A single tryptophan lies among the helices and loops that make up this binding site on a YqcC family protein from Methylobacter. Facing it is a minibinder of 84 residues. All structures and binding outcomes here are computational estimates, and none has been measured.

Target: MVCDKRQRIAELLFDVEVQLRRLNYWQVTVPSIEALSSGLPFSCDTLTFPQWLQFIFLPKMHNLIECSAPLPTACAITPYAKEYFKRTDAGVQTLLAHLNEIDTLLTDL

Starting binder: SRLSPEERLVYLMAMLPIMVPKGDDEEQEREVEEILEVAREVSPEHLERAERFIRIFRKVLEKAEDAEEFARLYIRLAREEANQ

Folding the sequences together gives this model.
């Protein structure tokens, strides 16, 4: 039950979900199987970045933690998030901070 | 929601551009090899898509000066490929 790094990351994944809900990005409707199965990076042809977080990134990370699988040794989500939200002023700072802490914990560098 | 084997491969491919360590070519190649190995196990069609994805990734990696430029270029080039 016990990897502090893994437990902290799991808490941050939940905190990301809280921010997506607070910012009204969290969807009840699941994207189609076709949209989720895009062969392109970030499913950029079919998903927004908040949808990618909700339906691709968060489930994958939760699955790795639940299966005690190796976590990625590097992470740079924050640059993508900053680009996506660069014209969105208020309200996203806490979300970006959570993503940056995830990047830091996974990167070790 | 339920994830297909294809969706698991998409997760690996989606994570590569985000997980690229600065200046660590060995880690990049290990991630590419894992993507190709999984894609081979899924199907020849998935292998072809993975190889196309890796070509886009490498083009952007060569052009970008920093992580923000990488993210911007990658999204634009990936969208351009999707429109073909």
């Amino acid at each position: 039950m016990v990897c502090d790094k893994r437990q902290r990351i799991a808490e941050l994944l939940f905190d990301v979900e809280v921010q997506l809900r607070r910012l009204n990005y969290w969807q009840v409707t699941v994207p189609s199987i076709e949209a989720l199965s895009s062969g392109l990076p970030f499913s950029c042809d079919t998903l927004t970045f908040p949808q990618w977080l909700q339906f691709i990134f968060l489930p994958k990370m939760h699955n790795l933690i639940e299966c005690s699988a190796p976590l990625p040794t590097a992470c740079a989500i924050t640059p993508y998030a900053k680009e996506y939200f660069k014209r969105t002023d208020a309200g996203v700072q806490t979300l970006l901070a959570h993503l940056n802490e995830i990047d830091t914990l996974l990167t070790d560098l | 929601s339920r994830l297909s084997p294809e969706e698991r491969l998409v997760y690996l491919m989606a994570m590569l551009p985000i997980m690229v360590p600065k200046g660590d070519d060995e880690e990049q190649e290990r991630e590419v090899e894992e993507i190709l190995e999984v894609a081979r196990e899924v199907s020849p069609e998935h292998l072809e898509r993975a190889e196309r994805f890796i070509r886009i990734f490498r083009k952007v990696l060569e052009k970008a000066e920093d992580a923000e430029e990488f993210a911007r270029l990658y999204i634009r080039l990936a969208r351009e490929e999707a429109n073909q």

Each mutant is made from the best design so far, called the template, and compared with it. The first template is the starting binder, which has no reliable predicted position on the target.

How does valine in place of Ala82, in binder helix 4, affect affinity? The alanine has no established contacts.

Prediction: There is no discernible effect. The mutant cannot be placed reliably either, and the template stays.

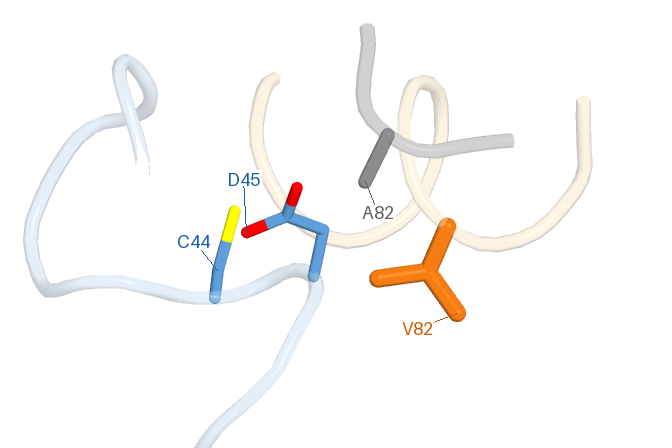
Valine (orange) in place of Ala82 (gray) is shown with target Cys44 and Asp45 (blue), the old binder laid onto the new pose. In every panel, a dashed line is a polar contact in that particular model; some don't hold up in repeat predictions, and the text doesn't count them.

What consequence do lysine in place of Tyr11 (helix 1) and glutamine in place of Arg79 (helix 4) have for binding? Neither original residue has a known partner.

Prediction: Binding becomes weaker. With the pose still uncertain, no contact explains why.

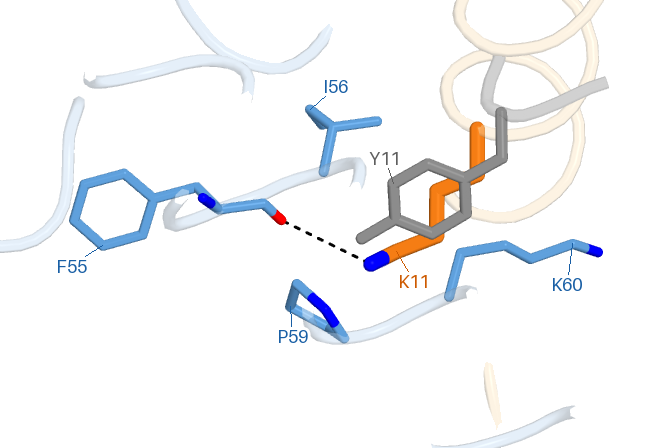
Lysine in place of Tyr11 is shown with target Phe55, Ile56, Pro59 and Lys60.

Is phenylalanine in place of Ala82, whose contacts remain undefined, an improvement or a regression?

Prediction: A regression. The ring may be too bulky where valine is tolerated, but there is no dependable pose to confirm this.

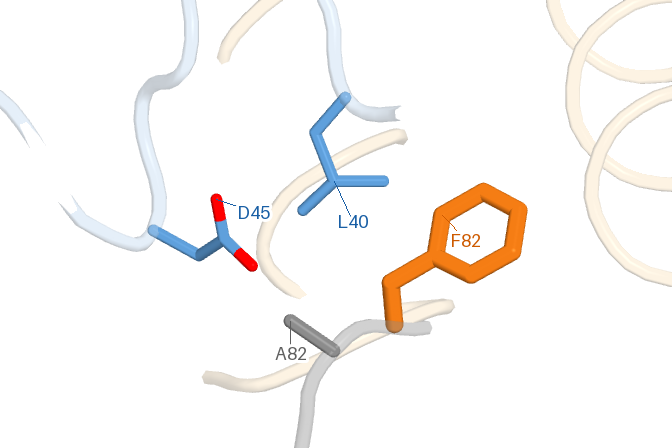
Phenylalanine in place of Ala82 is shown with target Leu40 and Asp45.

Suppose you need a binder at least as good as the template. Does phenylalanine in place of Met15, a helix 1 residue without established contacts, clear that bar?

Prediction: Yes, and it surpasses it. The binder now docks convincingly, with the ring against target Phe57, Lys60, Met61 and Pro72. A rigid aromatic side chain probably settles on this largely nonpolar patch more readily than flexible methionine. This mutant becomes the template.

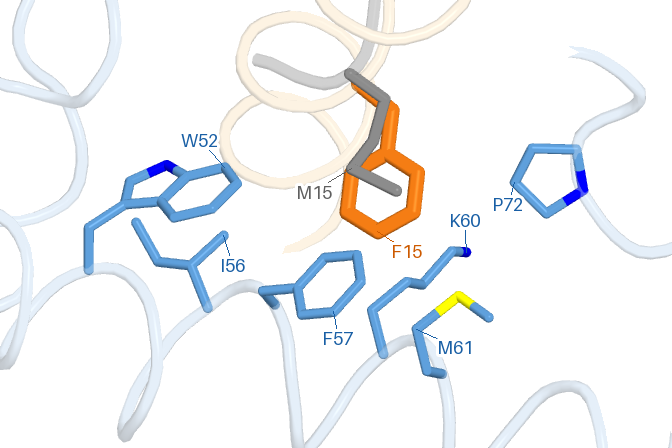
Phenylalanine in place of Met15 is shown with target Phe57, Lys60, Met61 and Pro72.

Is asparagine in place of Phe53 favourable or unfavourable for binding? This helix 3 ring rests on target Gly39.

Prediction: Unfavourable. The pose becomes uncertain again. Glycine leaves the target's loop backbone exposed, and a broad ring probably covers it better than a small polar amide.

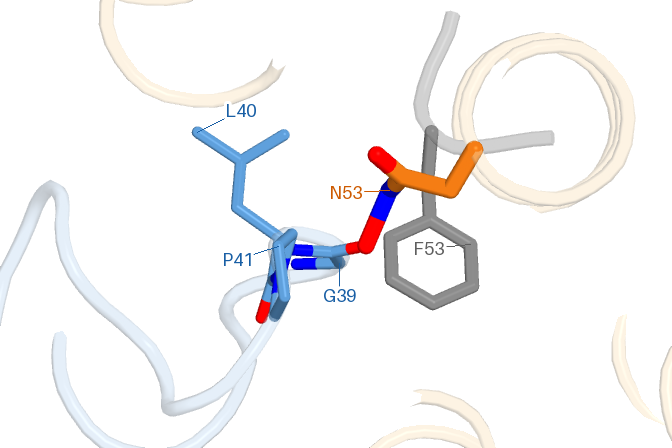
Asparagine in place of Phe53 is shown with target Gly39, Leu40 and Pro41.

What happens to affinity with isoleucine in place of Val10, which meets target Leu36, Ser37 and Ile56 from helix 1?

Prediction: Affinity increases. Isoleucine keeps those partners and also reaches target Ile33, so its extra carbon seems to extend the hydrophobic packing. The edit is carried forward.

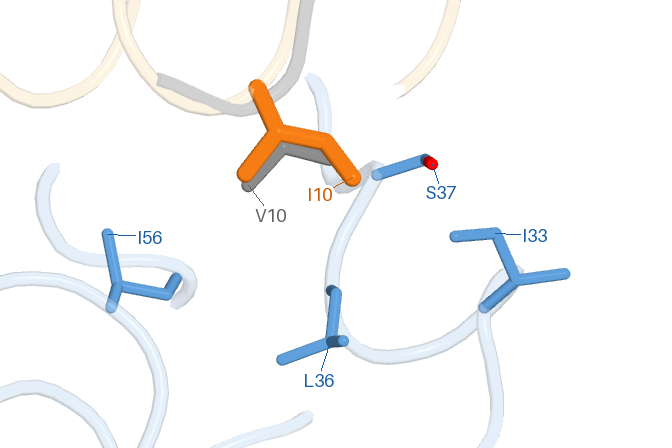
Isoleucine in place of Val10 is shown with target Ile33, Leu36, Ser37 and Ile56.

How does binding respond to phenylalanine in place of Tyr11 together with glycine in place of Ala78? The tyrosine lies against target Ile56 and Lys60, and the alanine, in helix 4, against target Pro41.

Prediction: Binding becomes stronger. Phe11 keeps the same partners, while Gly78 only grazes target Leu40, Pro41 and Cys44. Shedding a hydroxyl may ease burial of the ring, or shedding a methyl may give the target's loop room, but the effects cannot be separated. Both edits enter the template.

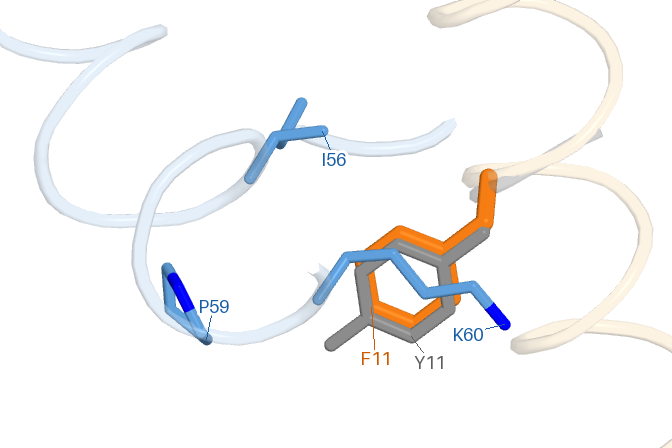
Phenylalanine in place of Tyr11 is shown with target Ile56, Pro59 and Lys60.

Is tyrosine in place of Met19, which touches target Pro72 from the end of helix 1, a step forward or back?

Prediction: A large step back. Tyrosine still meets Pro72, and nearby binder Ile18 and Glu27 gain hydrogen bonds to the target. However, binder Glu6 leaves target Ile33, Ile10 leaves target Ile56, and Pro17 loses its backbone hydrogen bond to target Tyr80. The bulky ring may shift the whole binder.

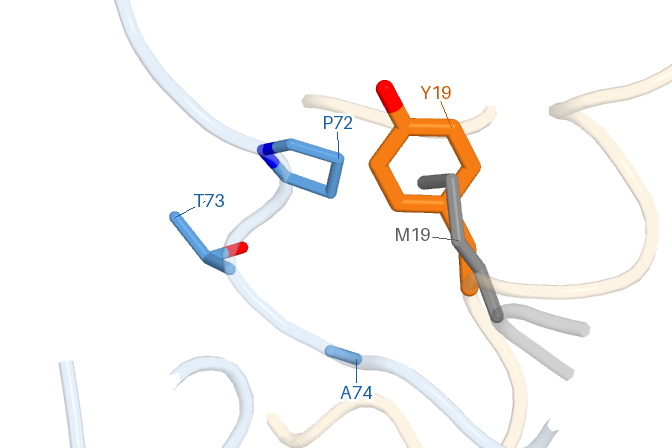
Tyrosine in place of Met19 is shown with target Pro72, Thr73 and Ala74.

Does a mutant with phenylalanine in place of Pro21 and serine in place of Lys22 at least equal the template? In this binder loop, the proline rests on target Ala76 and the lysine brushes target Ala74.

Prediction: Yes, it roughly matches it. Phe21 finds no lasting partner, Ser22 still brushes Ala74, and binder Arg52 leaves target Leu40. The lost contacts appear to matter little, and the template stays.

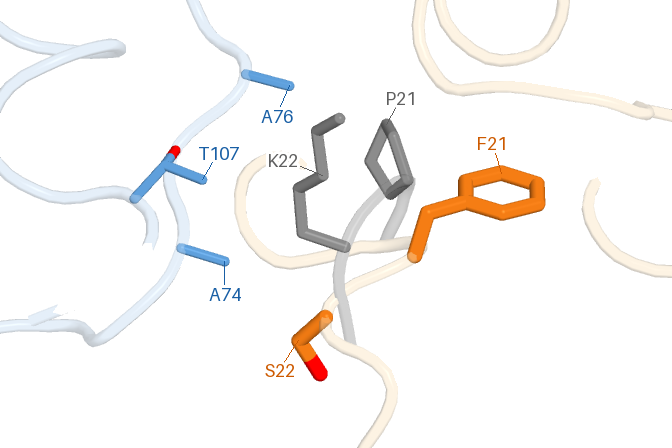
Phenylalanine in place of Pro21 and serine in place of Lys22 are shown with target Ala74, Ala76 and Thr107.

Does tryptophan in place of Gly78 help or hinder binding? The glycine sits just within reach of target Leu40, Pro41 and Cys44.

Prediction: It hinders binding greatly. The binder can no longer be placed reliably, probably because a space that accepts glycine or alanine cannot hold an indole ring.

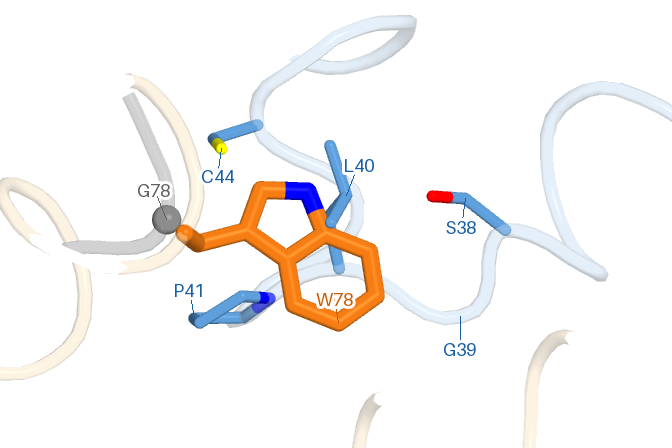
Tryptophan in place of Gly78, laid onto the earlier design's pose, is shown with target Leu40, Pro41 and Cys44.

What is the effect on affinity of proline in place of Ile56 (binder helix 3) and leucine in place of Tyr74 (helix 4)? Both originals contact target Pro41, and the tyrosine also meets target Phe42 and Tyr80.

Prediction: Affinity decreases sharply. No trustworthy pose remains. Proline may disrupt the helix and leucine gives up aromatic packing, so either could be responsible.

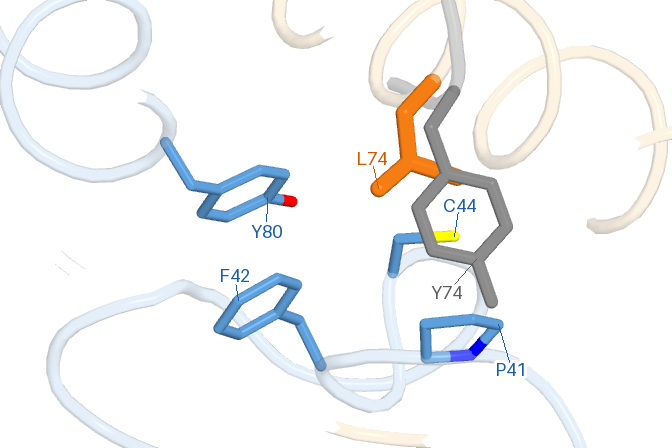
Leucine in place of Tyr74 is shown with target Pro41, Phe42, Cys44 and Tyr80.

What follows for binding from leucine in place of Ile75, a helix 4 residue against target Tyr80 and Glu83?

Prediction: Binding is essentially unchanged. Leucine keeps both partners and adds target Phe42, but the two similarly hydrophobic isomers seem to serve equally well. The template keeps isoleucine.

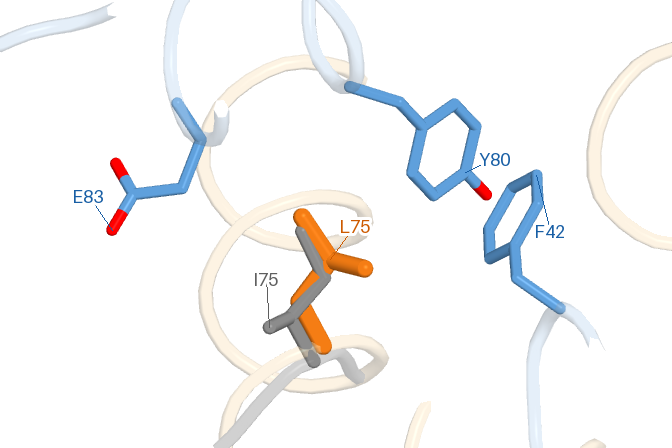
Leucine in place of Ile75 is shown with target Phe42, Tyr80 and Glu83.

Is serine in place of Pro17, with aspartate in place of Glu68, an improvement or a regression? The proline's backbone, in helix 1, hydrogen-bonds to target Tyr80, and the glutamate, in helix 4, leans on target Pro79.

Prediction: A regression. Ser17 meets target Pro41 and Phe42, hydrogen-bonding to the latter's backbone, while the shorter Asp68 hardly reaches Pro79. Binder Phe15 and Phe53 gain contacts, but Ile10, Ile18 and Arg52 lose target Ile33, Phe57 and Leu40, respectively. The losses apparently outweigh the gains, though neither edit can be blamed alone.

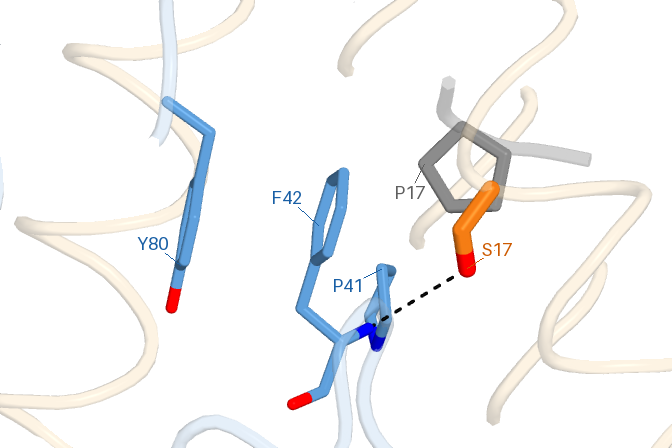
Serine in place of Pro17 is shown with target Pro41, Phe42 and Tyr80.

Does glutamate in place of Phe15, with lysine in place of Met19, meet the template's standard? The ring covers target Phe57, Lys60, Met61 and Pro72, and the methionine shares Pro72.

Prediction: Yes, and it exceeds it. Glu15 forms a salt bridge with target Lys60, and Lys19 lies on target Ala74. Binder Leu3 gains target Asn63, Phe11 trades target Ile56 for Pro59, and Ile18 leaves target Trp52. Charge pairing may more than replace the ring's packing, although Lys19 could also contribute. Both edits are kept.

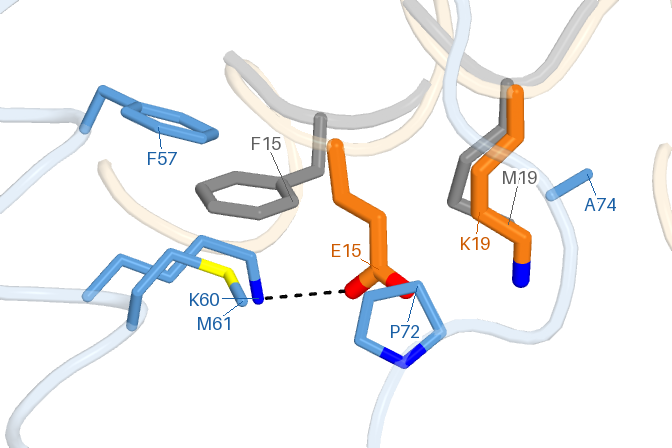
Glutamate in place of Phe15 and lysine in place of Met19 are shown with target Phe57, Lys60, Pro72 and Ala74.

Is glycine in place of Val20, a loop residue with no persistent target contact, favourable or unfavourable?

Prediction: Strongly favourable. Glycine itself only skims target Tyr80. Elsewhere, binder Phe11 gains a backbone hydrogen bond to target Lys60 and contact with Asn63, and Glu15 reaches target Pro72, while some contacts with target Ser37, Trp52 and Ala76 lapse. A more flexible loop may let helix 1 seat better. This mutant becomes the template.

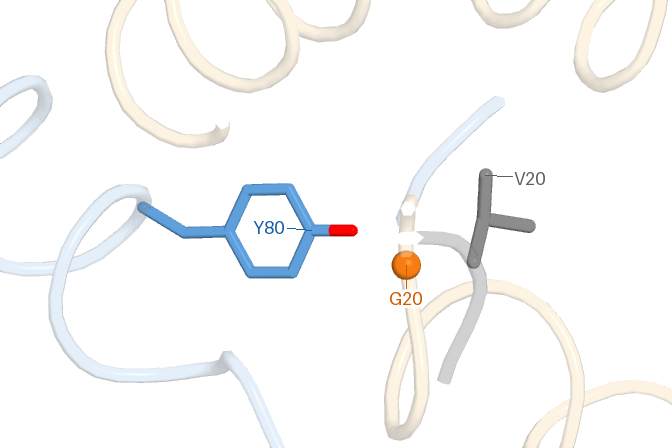
Glycine in place of Val20 is shown with target Tyr80.

How does affinity change with tyrosine in place of Phe11 and glutamine in place of Phe53? The first ring touches target Pro59, Lys60 and Asn63, and the second target Gly39.

Prediction: Affinity decreases. Tyr11 keeps the backbone bond to Lys60 but loses Asn63, and Gln53 bonds to Gly39 backbone to backbone. Binder Ile10 and Pro17 part from target Ile33 and Tyr80, respectively. Added polarity at either edited position may unsettle the packing.

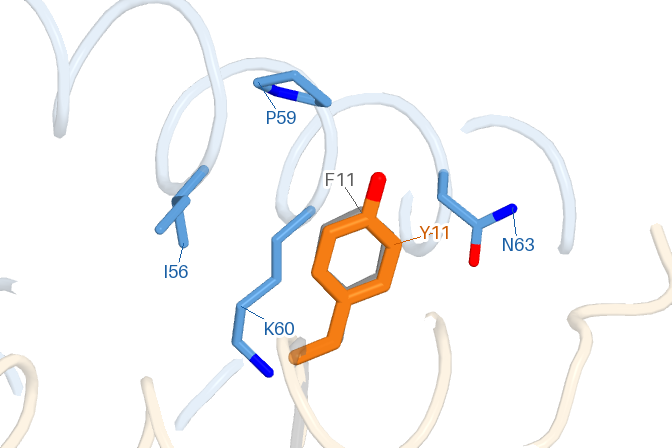
Tyrosine in place of Phe11 is shown with target Ile56, Pro59, Lys60 and Asn63.

What does methionine in place of both Ile18 and Phe53 do to binding? Ile18, in helix 1, nestles among target Trp52, Phe57, Lys60, Pro72, Cys75 and Ile77, its backbone bonded to that of target Ala76. Phe53 covers target Gly39.

Prediction: Binding becomes much weaker. Met18 loses only Cys75, and Met53 keeps Gly39 and adds a backbone bond to it. Binder Pro17 and Ala82 lose packing against target Tyr80 and Asp45, respectively. These modest changes hardly explain the drop, though flexible methionines may fit less snugly.

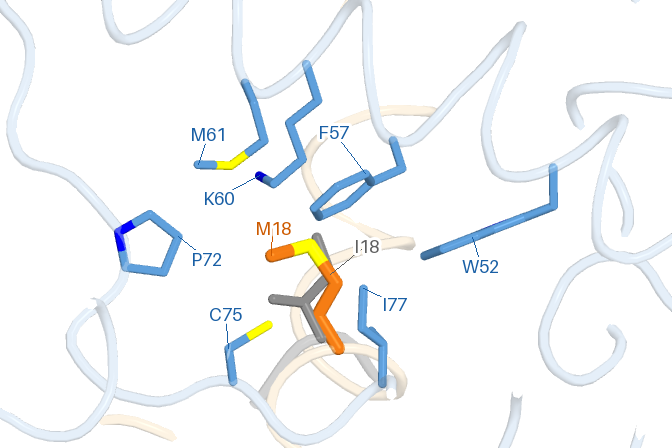
Methionine in place of Ile18 is shown with target Trp52, Phe57, Pro72, Cys75 and Ile77.

Is arginine in place of Phe11, with tryptophan in place of Tyr74, an advance or a setback? Phe11 lies along target Pro59, Lys60 and Asn63, and Tyr74 against target Pro41, Phe42 and Tyr80.

Prediction: A large setback. The docking becomes unreliable. Arginine may be repelled by target Lys60, tryptophan may crowd its neighbours, or both.

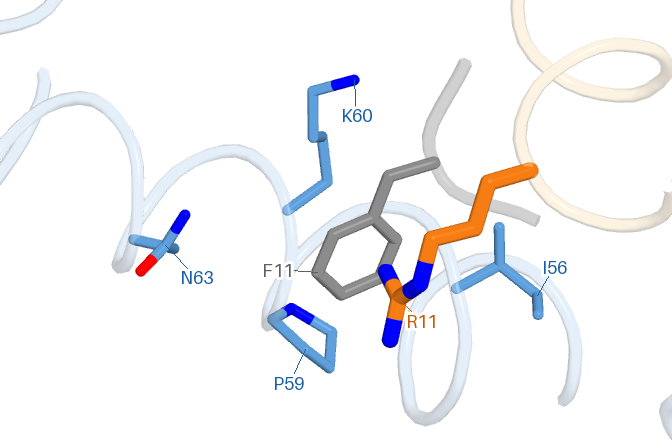
Arginine in place of Phe11 is shown with target Ile56, Pro59, Lys60 and Asn63.

Does valine in place of Glu15 give a binder at least as good as the template? The glutamate touches target Pro72 and forms the salt bridge with target Lys60.

Prediction: No, it falls far short. Valine scarcely reaches Pro72. Despite new contacts elsewhere, binder Phe11 loses its bond to Lys60 and its contact with target Asn63, and Ile10 leaves target Ile33. Valine probably suffers from offering neither glutamate's charge nor phenylalanine's broad surface.

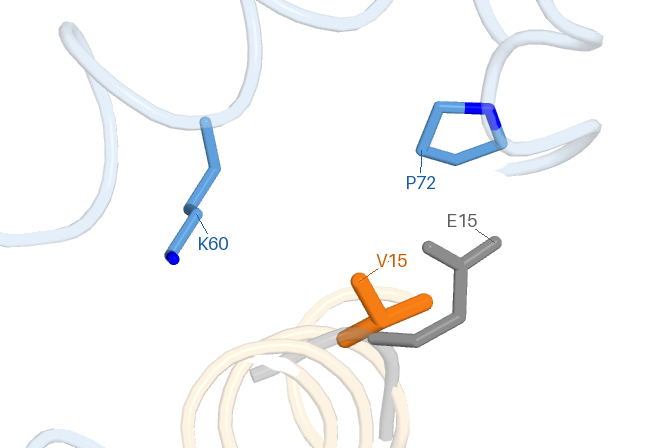
Valine in place of Glu15 is shown with target Lys60 and Pro72.

The best design overall is the template that gains Gly20, which also carries Ile10, Phe11, Glu15, Lys19 and Gly78. Its interface is modelled with confidence, and it is predicted to bind far better than the starting binder.

Final binder: SRLSPEERLIFLMAELPIKGPKGDDEEQEREVEEILEVAREVSPEHLERAERFIRIFRKVLEKAEDAEEFARLYIRLGREEANQ

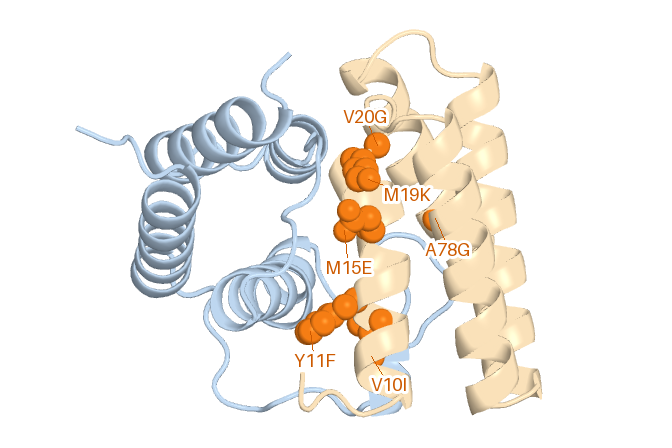
The final complex shows the target in pale blue and the binder in pale orange, with side chains that differ from the start as orange spheres.

The predictions favour a binder anchored by helix 1. They prefer isoleucine at position 10 against target Ile33, Leu36 and Ile56, and glutamate at 15 paired with target Lys60. Phenylalanine at 11 and isoleucine at 18, the latter in the hydrophobic pocket by target Trp52, also look suitable, although both are tested only in paired edits. Glycine is strongly favoured over valine at 20, just past the helix.

Across the target's loop from Gly39 to Phe42 and its nearby Tyr80, the favoured design keeps Pro17, aromatic rings at 53 and 74, isoleucine or leucine at 75, and a very small residue at 78. The predictions argue against large rings at 19 and 78, valine at 15 and a small polar side chain at 53. With less certainty, because other edits accompany them, they also discourage positive charge at 11 and proline within helix 3.